Scientist: The target is 6-carboxy-5,6,7,8-tetrahydropterin synthase from Taylorella equigenitalis, possibly one domain of it, and the binder is an antibody Fv.

Target sequence: MKVVKTFNFDIAHLLDGHDGKCKNLHGHTYRLEVEVAGPVIEDGPKKGMVIDFADLKSVVDDLIIARMDHAFLYDSTNERETAIAQLLEGWNMKTYPFKHRTTAENISRHIFDLLRERLEGVNRVRLWETPSSYSECTFDDEI

Starting Fv: VH: EVQLQQSGAELVRPGALVKLSCKASGFRFTNAILHWVKQRPEQGLELIGWIRMNSGKTIYDPKFQDKASITADTSSNTAYLQLSSLTSEDTAVYYCARINLLRFDYWGQGTTLTVSS VL: DIKMTQSPSSMSASLGESVTITCKASRDIEGFLSWYQQKPWKSPKTLIYYSDRLDDGVPSRFSGSGSGQDYSLTISSLESDDTATYYCLQDFELPWTFGSGTKLELK

Backbone model:
């Protein structure tokens, strides 16, 4: 059985070295889908659920939303992106470092990895960058 | 009742290989995230590594990379820790523990391993 | 690796007293710190996760606090059953690392 909960968060970033519009500082309102799969709970106060949606919400809020929402997401291996992050941090603004370019693919993989280390049954993460485009990470994408 | 049941105490010689087991009772390991933890009196608790049961993917602490092998058999609802090239430093109590919802919610009772000549 | 400095290494206290155990991380761990109780000859048991969240069935006299690099566990109204070793764990960044432990004895 599978259940899905949807989350939203806002970010700012740039892809330094991109040959199109993404080289410029810009923002996204991401829609994040988290899919949990497993057997239905057979007894106790959670009976009839794969996971309590309140518990799923709490975990995702703590691991992802609280840390990334309204943050400048940047590639910490990139000199120019890091320089921007340091300036923002000097102004006590929120930043979030990645070890890779902050593409939807890399962000969705990062979210999937964080969740799968601390939450049973994480089956799929889908990150919508626009209303019509998303990146998806599943356990089949694990190397 | 949910339990993690570990195999019994082991007494082995240096250089040997041992395989410890951790069996789930009262639930299925289907999507479980299972850690193995080493405890010595003077060294405290050390995480060895973990396995995601449905994919078989493992991650090890670098200090155990060449010592430990973590495997699973979902059909028997059992996870395994194999330790190789045993020395006296491997003498310890070994725990399995499940992580879910940001914490370890169940621990096995522990398996005492003694490496003695 | 993130180093966890736990203090004190041991302590004695009387029934009904309040005690505080501390852990300091070598880097900001953003609240990803948990506390474990291990009684003699028993496996560890979770008390607190995500710095201040009480695990199911843990008495409210246990509380956690802290942020950034500095965290504490407070046990109020000590009971004889609280004789144990207490460990912190950072689960912010792999490899996840434990503090060295605090042995608590009741007078």
């Amino acid at each position: 059985m599978k259940v899905v909960k949807t989350f939203n968060f806002d970010i700012a970033h740039l892809l330094d070295g991109h040959d199109g519009k993404c080289k410029n500082l810009h923002g996204h309102t991401y829609r994040l889908e988290v899919e949990v799969a497993g057997p239905v709970i057979e007894d106790g106060p959670k009976k009839g659920m794969v996971i309590d949606f309140a518990d799923l919400k709490s975990v995702v809020d703590d691991l992802i939303i609280a840390r990334m929402d309204h943050a400048f997401l940047y590639d910490s291996t990139n000199e120019r992106e890091t320089a921007i992050a340091q300036l923002l941090e000097g102004w006590n603004m929120k930043t979030y470092p990645f070890k890779h370019r902050t593409t939807a693919e890399n962000i969705s993989r990062h979210i999937f990895d964080l969740l799968r280390e601390r939450l049973e049954g994480v089956n799929r993460v889908r990150l919508w960058e626009t209303p019509s485009s998303y990146s998806e990470c599943t356990f089949d994408d694990e190397i | 009742e949910v339990q993690l049941q570990q195999s019994g105490a082991e007494l082995v010689r240096p250089g040997a290989l041992v395989k410890l087991s951790c069996k789930a009772s009262g639930f299925r390991f289907t999507n479980a995230i299972l850690h193995w933890v080493k405890q010595r009196p003077e060294q405290g608790l050390e995480l060895i590594g973990w396995i995601r049961m449905n994919s078989g993917k493992t991650i090890y602490d670098p200090k155990f990379q060449d010592k430990a092998s973590i495997t699973a058999d979902t059909s028997s609802n059992t996870a395994y820790l194999q330790l190789s090239s045993l020395t006296s430093e491997d003498t310890a109590v070994y725990y399995c523990a499940r992580i879910n919802l940001l914490r370890f919610d169940y621990w096995g009772q522990g398996t005492t391993l003694t490496v003695s000549s | 690796d993130i180093k966890m400095t736990q203090s004190p290494s041991s302590m004695s206290a009387s029934l009904g007293e309040s005690v505080t155990i501390t852990c300091k991380a070598s880097r900001d761990i953003e609240g990803f710190l948990s506390w474990y109780q291990q009684k003699p000859w028993k496996s560890p048991k979770t008390l607190i996760y995500y710095s201040d969240r009480l695990d199911d069935g843990v008495p409210s006299r246990f509380s956690g606090s802290g942020s950034g690099q500095d965290y504490s566990l407070t046990i109020s109204s000590l009971e004889s059953d609280d004789t144990a070793t207490y460990y912190c764990l950072q689960d912010f960044e792999l490899p996840w690392t434990f503090g060295s432990g605090t042995k608590l004895e009741l007078k």

Where is the site?

Colleague: It spans helical stretches around D55 to R67 and D113 to R118, plus nearby strands and loops. Numbering is sequential along each chain; antibody residues carry VH or VL, and unmarked residues are the target's. All structures and binding effects here are computed estimates, with no experimental test behind them.

Scientist: What does VH L101S + VL E30N do?

Colleague: Predicted affinity decreases. VH L101 lies against D55, V59 and L119 and shares a backbone hydrogen bond with R118; the small serine loses that grip. VL N30 trades a salt bridge with R67 for a backbone hydrogen bond and contacts with Y96 and P97. The pose also shifts, so neither mutation can be singled out.

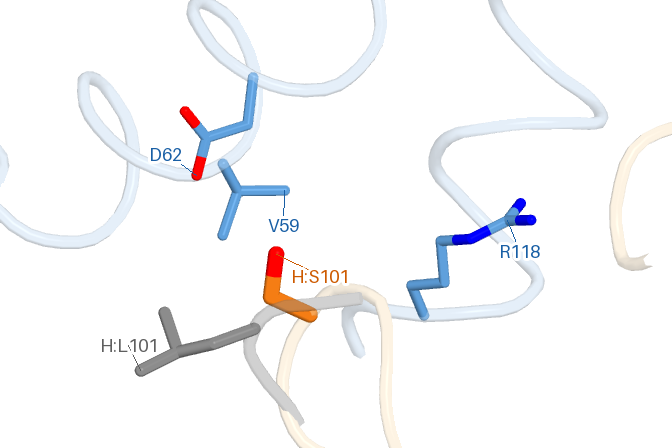
VH L101S near V59, D62 and R118, with the old binder overlaid on the new pose, the old side chain gray, the new orange and target residues blue. In every panel, a dashed line is a polar contact in that particular model; the text goes by what most predictions agree on, which may be fewer bonds.

Scientist: And VH S55R, in CDR-H2?

Colleague: It is computed to be favorable and becomes the parent sequence. Serine only grazes E142, whereas the long arginine rests against F139. That reach may outweigh losses elsewhere, including the hydrogen bond from VH R52 to the R116 backbone.

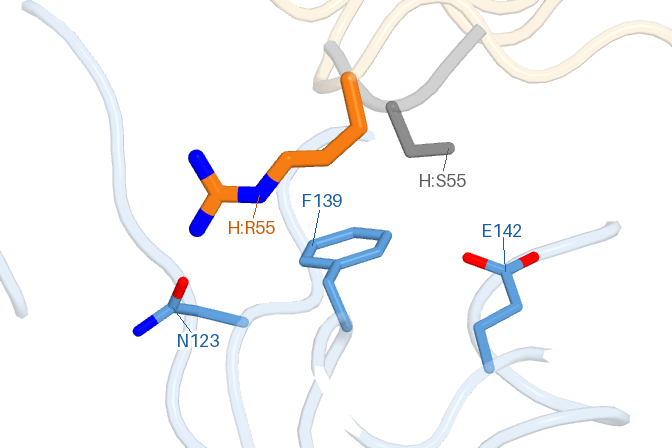
VH S55R with target N123, F139 and E142.

Scientist: How does VH N31D + VL E30T compare?

Colleague: It scores below the parent sequence. VH N31 in CDR-H1 hydrogen-bonds to the A37 backbone, and aspartate loses that bond. Threonine, short and neutral, gives up the R67 salt bridge.

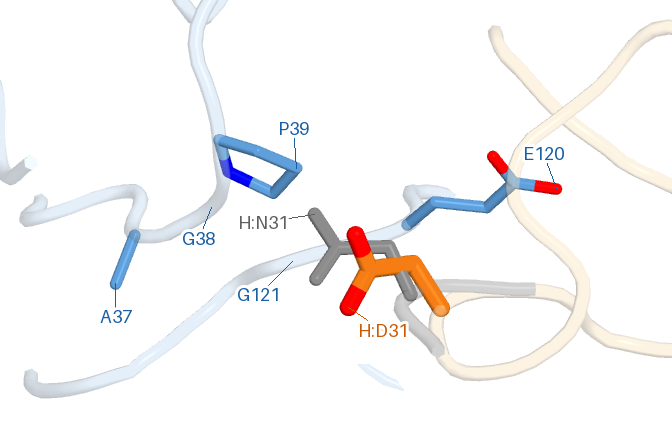
VH N31D with target A37, G38, P39, E120 and G121.

Scientist: What about VH N31D + VH L101E?

Colleague: Computed binding goes down. The A37 bond disappears again. VH E101 keeps the leucine's contact with V59 and backbone bond to R118, but brings a negative charge close to D55, which probably repels it.

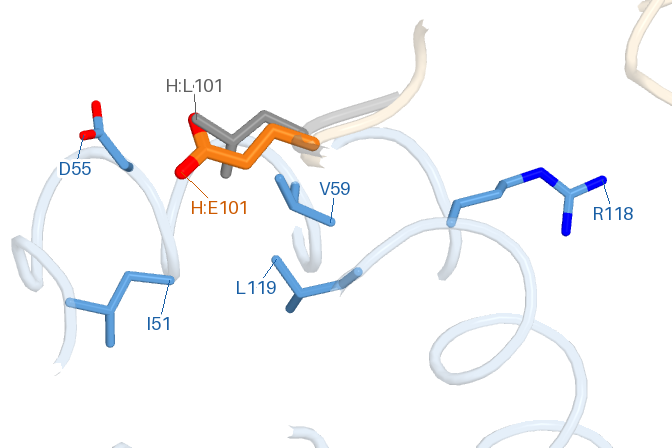
VH L101E with target I51, D55, V59, R118 and L119.

Scientist: And VH R28M + VH I99K?

Colleague: The pair is computed to be unfavorable. VH R28 hydrogen-bonds to the backbones of P39 and V50 and touches P39 and I41; methionine retains only the P39 contact. VH position 99 hardly meets the target with either residue, though lysine adds a charge near R118.

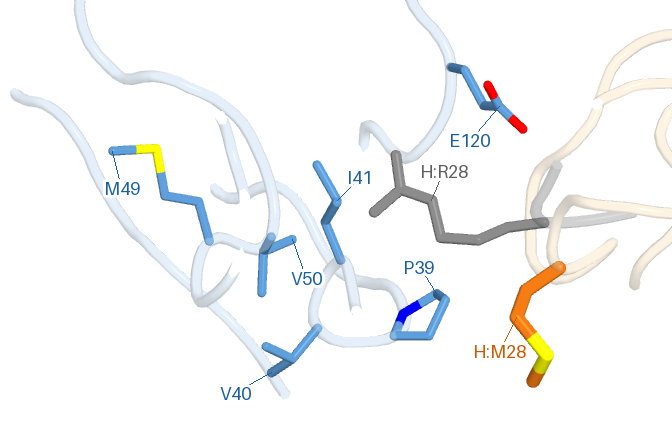
VH R28M with target P39, I41 and V50.

Scientist: What does VH N31D do alone?

Colleague: Predicted affinity decreases, even though VH R55 gains a salt bridge with D140. Asparagine's amide can donate a hydrogen bond and aspartate cannot, which may explain the lost A37 bond. The new charge also sits near E120.

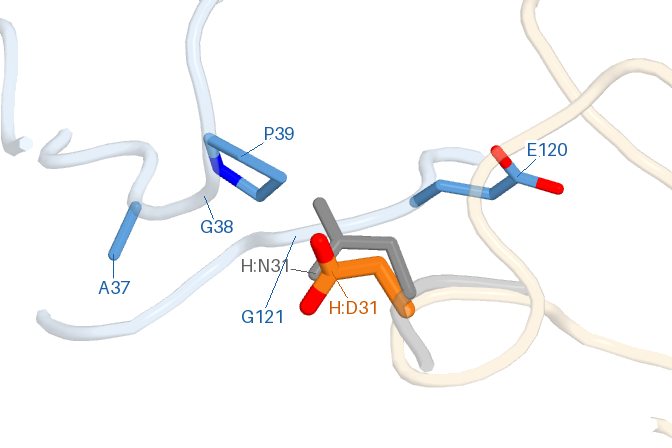
VH N31D with target A37, G38, P39, E120 and G121.

Scientist: How about VH R28L + VL E30F?

Colleague: This candidate scores about level, so the parent sequence stays. Leucine keeps only the P39 contact, and phenylalanine lies against R67 in place of the salt bridge. Gains elsewhere, such as VH L101 touching L119, may compensate. Evidently the model can tolerate losing the VH R28 hydrogen bonds.

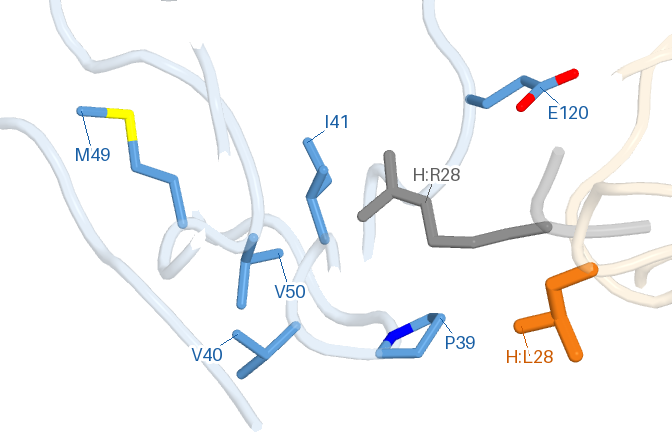
VH R28L with target P39, I41 and V50.

Scientist: And VH R98H + VL F92Q?

Colleague: Computed binding is essentially unchanged, and neither mutation is kept. Histidine replaces a salt bridge to E120 with a hydrogen bond. VL position 92 bonds to R118 through its backbone, which glutamine does too.

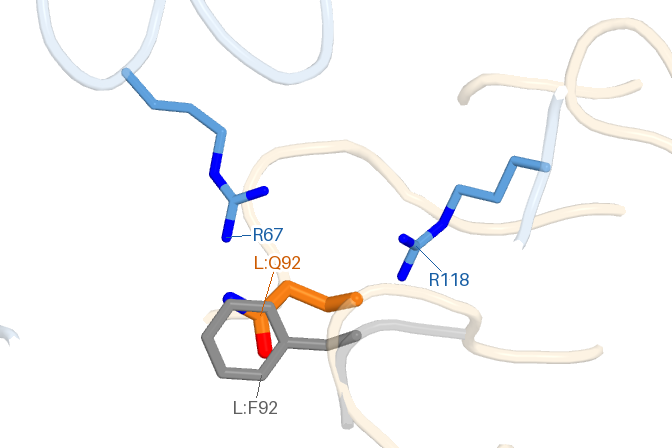
VL F92Q with target R67 and R118.

Scientist: What happens with VH N100R + VL F92G?

Colleague: It scores below the parent sequence. Arginine still touches E120 but loses asparagine's hydrogen bond to its backbone, and VH R98 loses its salt bridge there. Glycine drops the bond to R118, perhaps because the loop loosens. An added positive charge near an acid does not guarantee a pairing.

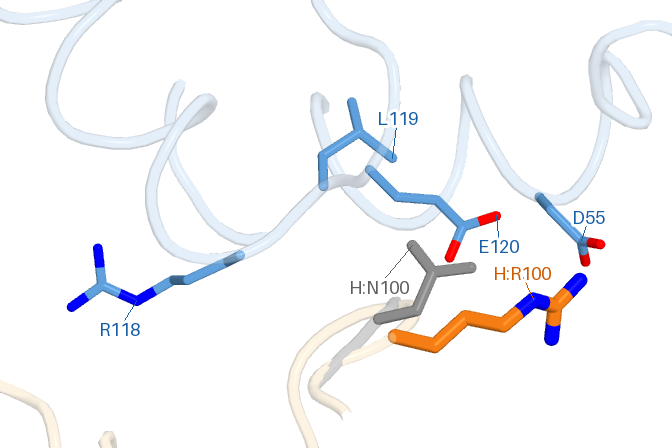
VH N100R with target D55, R118, L119 and E120.

Scientist: What about VH L101H + VH L102Q, in CDR-H3?

Colleague: Predicted affinity increases, making this the parent sequence. Histidine keeps the leucine's contact with D55, leaves V59 and reaches I51 and L119. Glutamine stays against V59, gives up side-chain packing with L63 and R118, and hydrogen-bonds to D62. Both keep their backbone bonds to R118. Sizeable polar residues may suit this mix of nonpolar and acidic surface, though the credit cannot be divided.

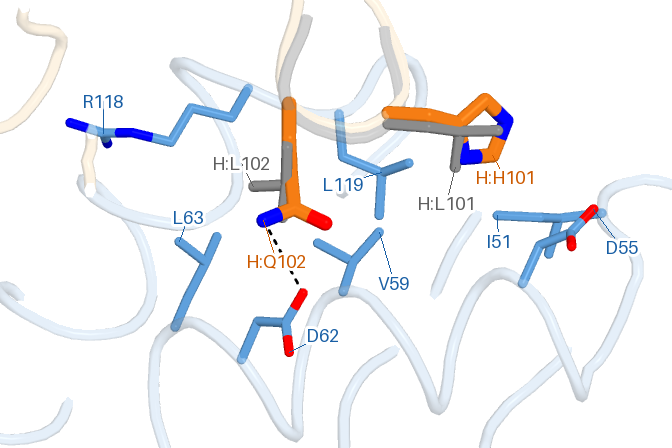
VH L101H + VH L102Q with target I51, D55, V59, D62, R118 and L119.

Scientist: And VL F32Q + VL F92Y?

Colleague: Computed binding goes down. The VL F32 ring in CDR-L1 covers L63, R67 and R118, while glutamine engages only R67, albeit with a hydrogen bond. VL position 92 stays marginal with either ring, so the lost aromatic cover is the likelier cause.

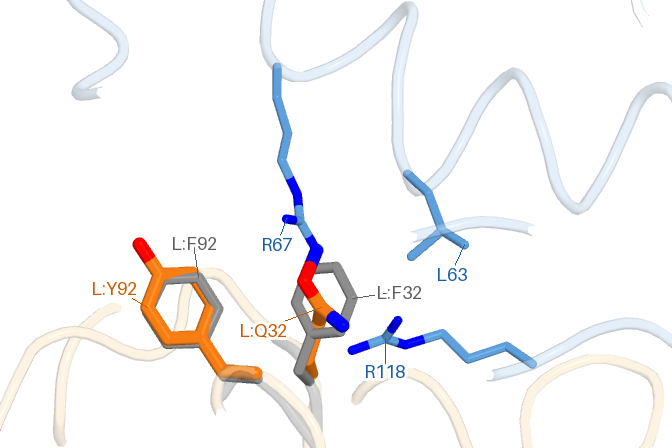
VL F32Q + VL F92Y with target L63, R67 and R118.

Scientist: What does VH R55S do here?

Colleague: The reversion is computed to be unfavorable. Arginine's F139 contact and D140 salt bridge give way to a faint touch on E142. VH N31 also loses its A37 bond, and a new salt bridge from VH R52 to E117 apparently cannot make up the difference.

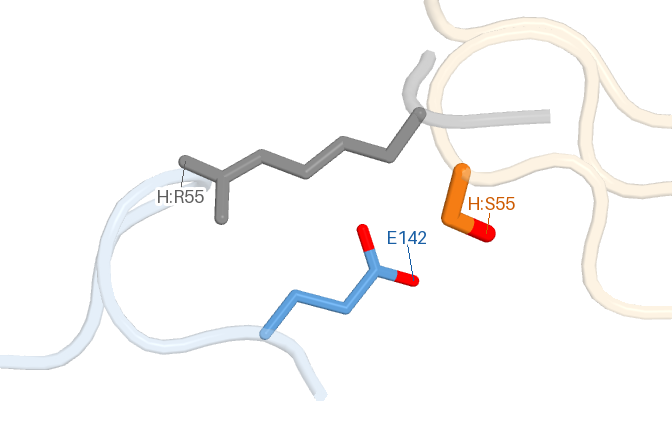
VH R55S near target E142, with the old binder overlaid on the new pose.

Scientist: How does VH I33L + VL F32Q fare?

Colleague: It scores far below the parent sequence. Leucine keeps isoleucine's E120 contact and adds L119, but glutamine again abandons L63 and R118 for a hydrogen bond to R67. VH K57 also loses its bond to the I143 backbone. These changes do not clearly explain so large a drop.

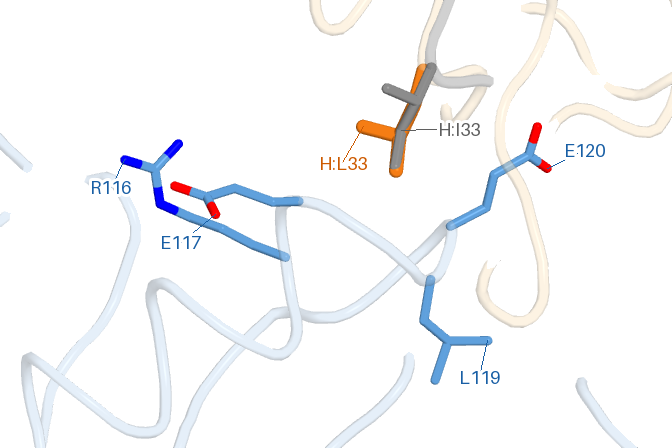
VH I33L with target R116, E117, L119 and E120.

Scientist: And VH A32P + VH R55S?

Colleague: Predicted affinity increases, and this becomes the parent sequence. Proline, like alanine, makes little contact, but nearby VH F29 now settles against V36, G38 and E120. Serine exchanges F139 and D140 for E142 and I143, and VH N31 releases A37. Since VH R55S alone scores below the same parent sequence, proline makes the difference in this pairing, perhaps by reshaping CDR-H1.

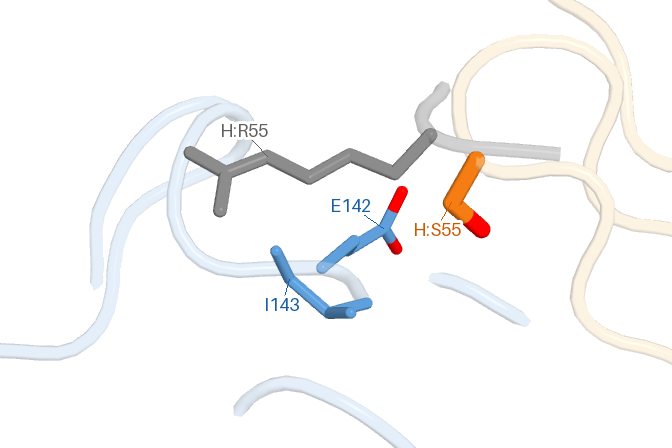
VH R55S near target E142 and I143, with the old binder overlaid on the new pose.

Scientist: What about VL E30G?

Colleague: Computed binding holds about steady, and the parent sequence stays. Glycine loses the R67 salt bridge and has no lasting target contact, while VH H101 regains contact with D55. The bridge seems dispensable here.

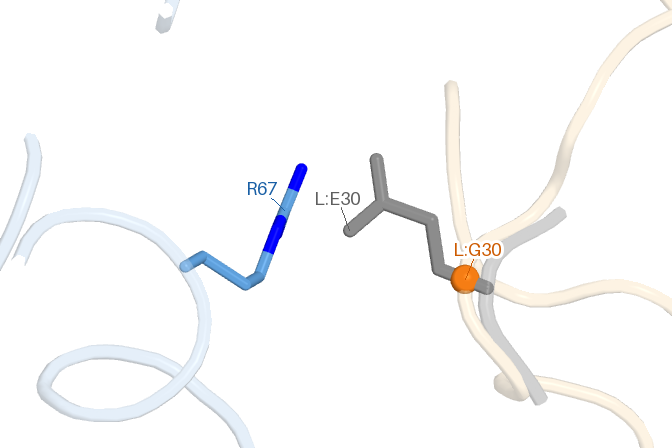
VL E30G with target R67.

Scientist: And VH I33L + VL F32Q on this parent sequence?

Colleague: The pair is computed to be unfavorable. Isoleucine now touches R116 and E117; leucine keeps only E117 of those and adds a backbone bond to E120. Glutamine bonds to R67 but uncovers L63. VH F29 loses V36, and VH N31 loses R116 and F139, suggesting a disturbed CDR-H1.

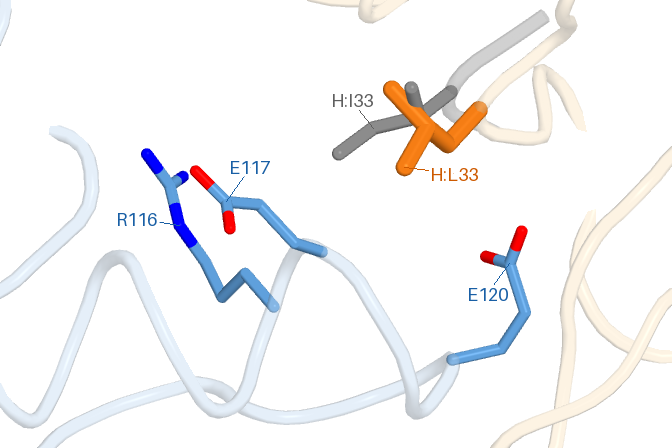
VH I33L with target R116, E117 and E120.

Scientist: Which design is best overall?

Colleague: The one differing from the start by VH A32P + VH L101H + VH L102Q, with VH position 55 back at serine. It scores far above the starting Fv, and its interface is confidently predicted.

Final Fv: VH: EVQLQQSGAELVRPGALVKLSCKASGFRFTNPILHWVKQRPEQGLELIGWIRMNSGKTIYDPKFQDKASITADTSSNTAYLQLSSLTSEDTAVYYCARINHQRFDYWGQGTTLTVSS VL: DIKMTQSPSSMSASLGESVTITCKASRDIEGFLSWYQQKPWKSPKTLIYYSDRLDDGVPSRFSGSGSGQDYSLTISSLESDDTATYYCLQDFELPWTFGSGTKLELK

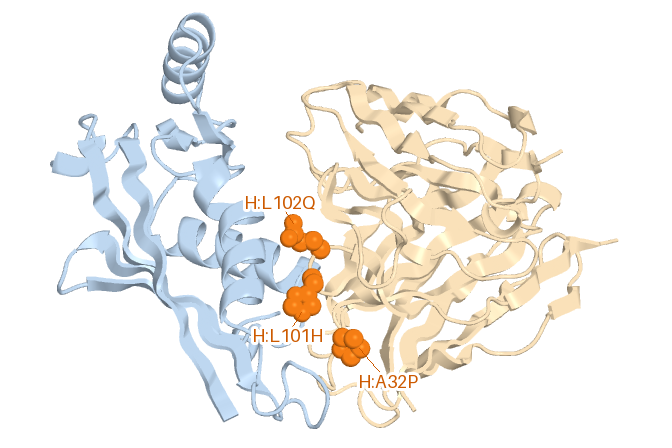
The whole final complex, target pale blue and binder pale orange, with side chains that differ from the start as orange spheres.

Scientist: So what does this target want from a binder?

Colleague: The predictions favor a CDR-H3 whose backbone bonds to R118, with VH H101 against I51 and L119, VH Q102 donating to D62, and VH N100 bonding to the E120 backbone. They favor aromatic cover from VL F32 over L63 and R67, and from VH F29 near V36, alongside VH P32 and VH I33. Positive side chains meet the acids in the final model: VH R52 pairs with D113, E117 and E142, and VL R53 with D62. VH position 55 depends on context, with arginine favored beside VH A32 and serine working with VH P32. VL E30 appears replaceable.

The predictions argue against aspartate at VH position 31, as seen before the proline enters. Serine or glutamate at VH position 101 and glutamine at VL position 32 also look best avoided, though each appears only alongside another mutation.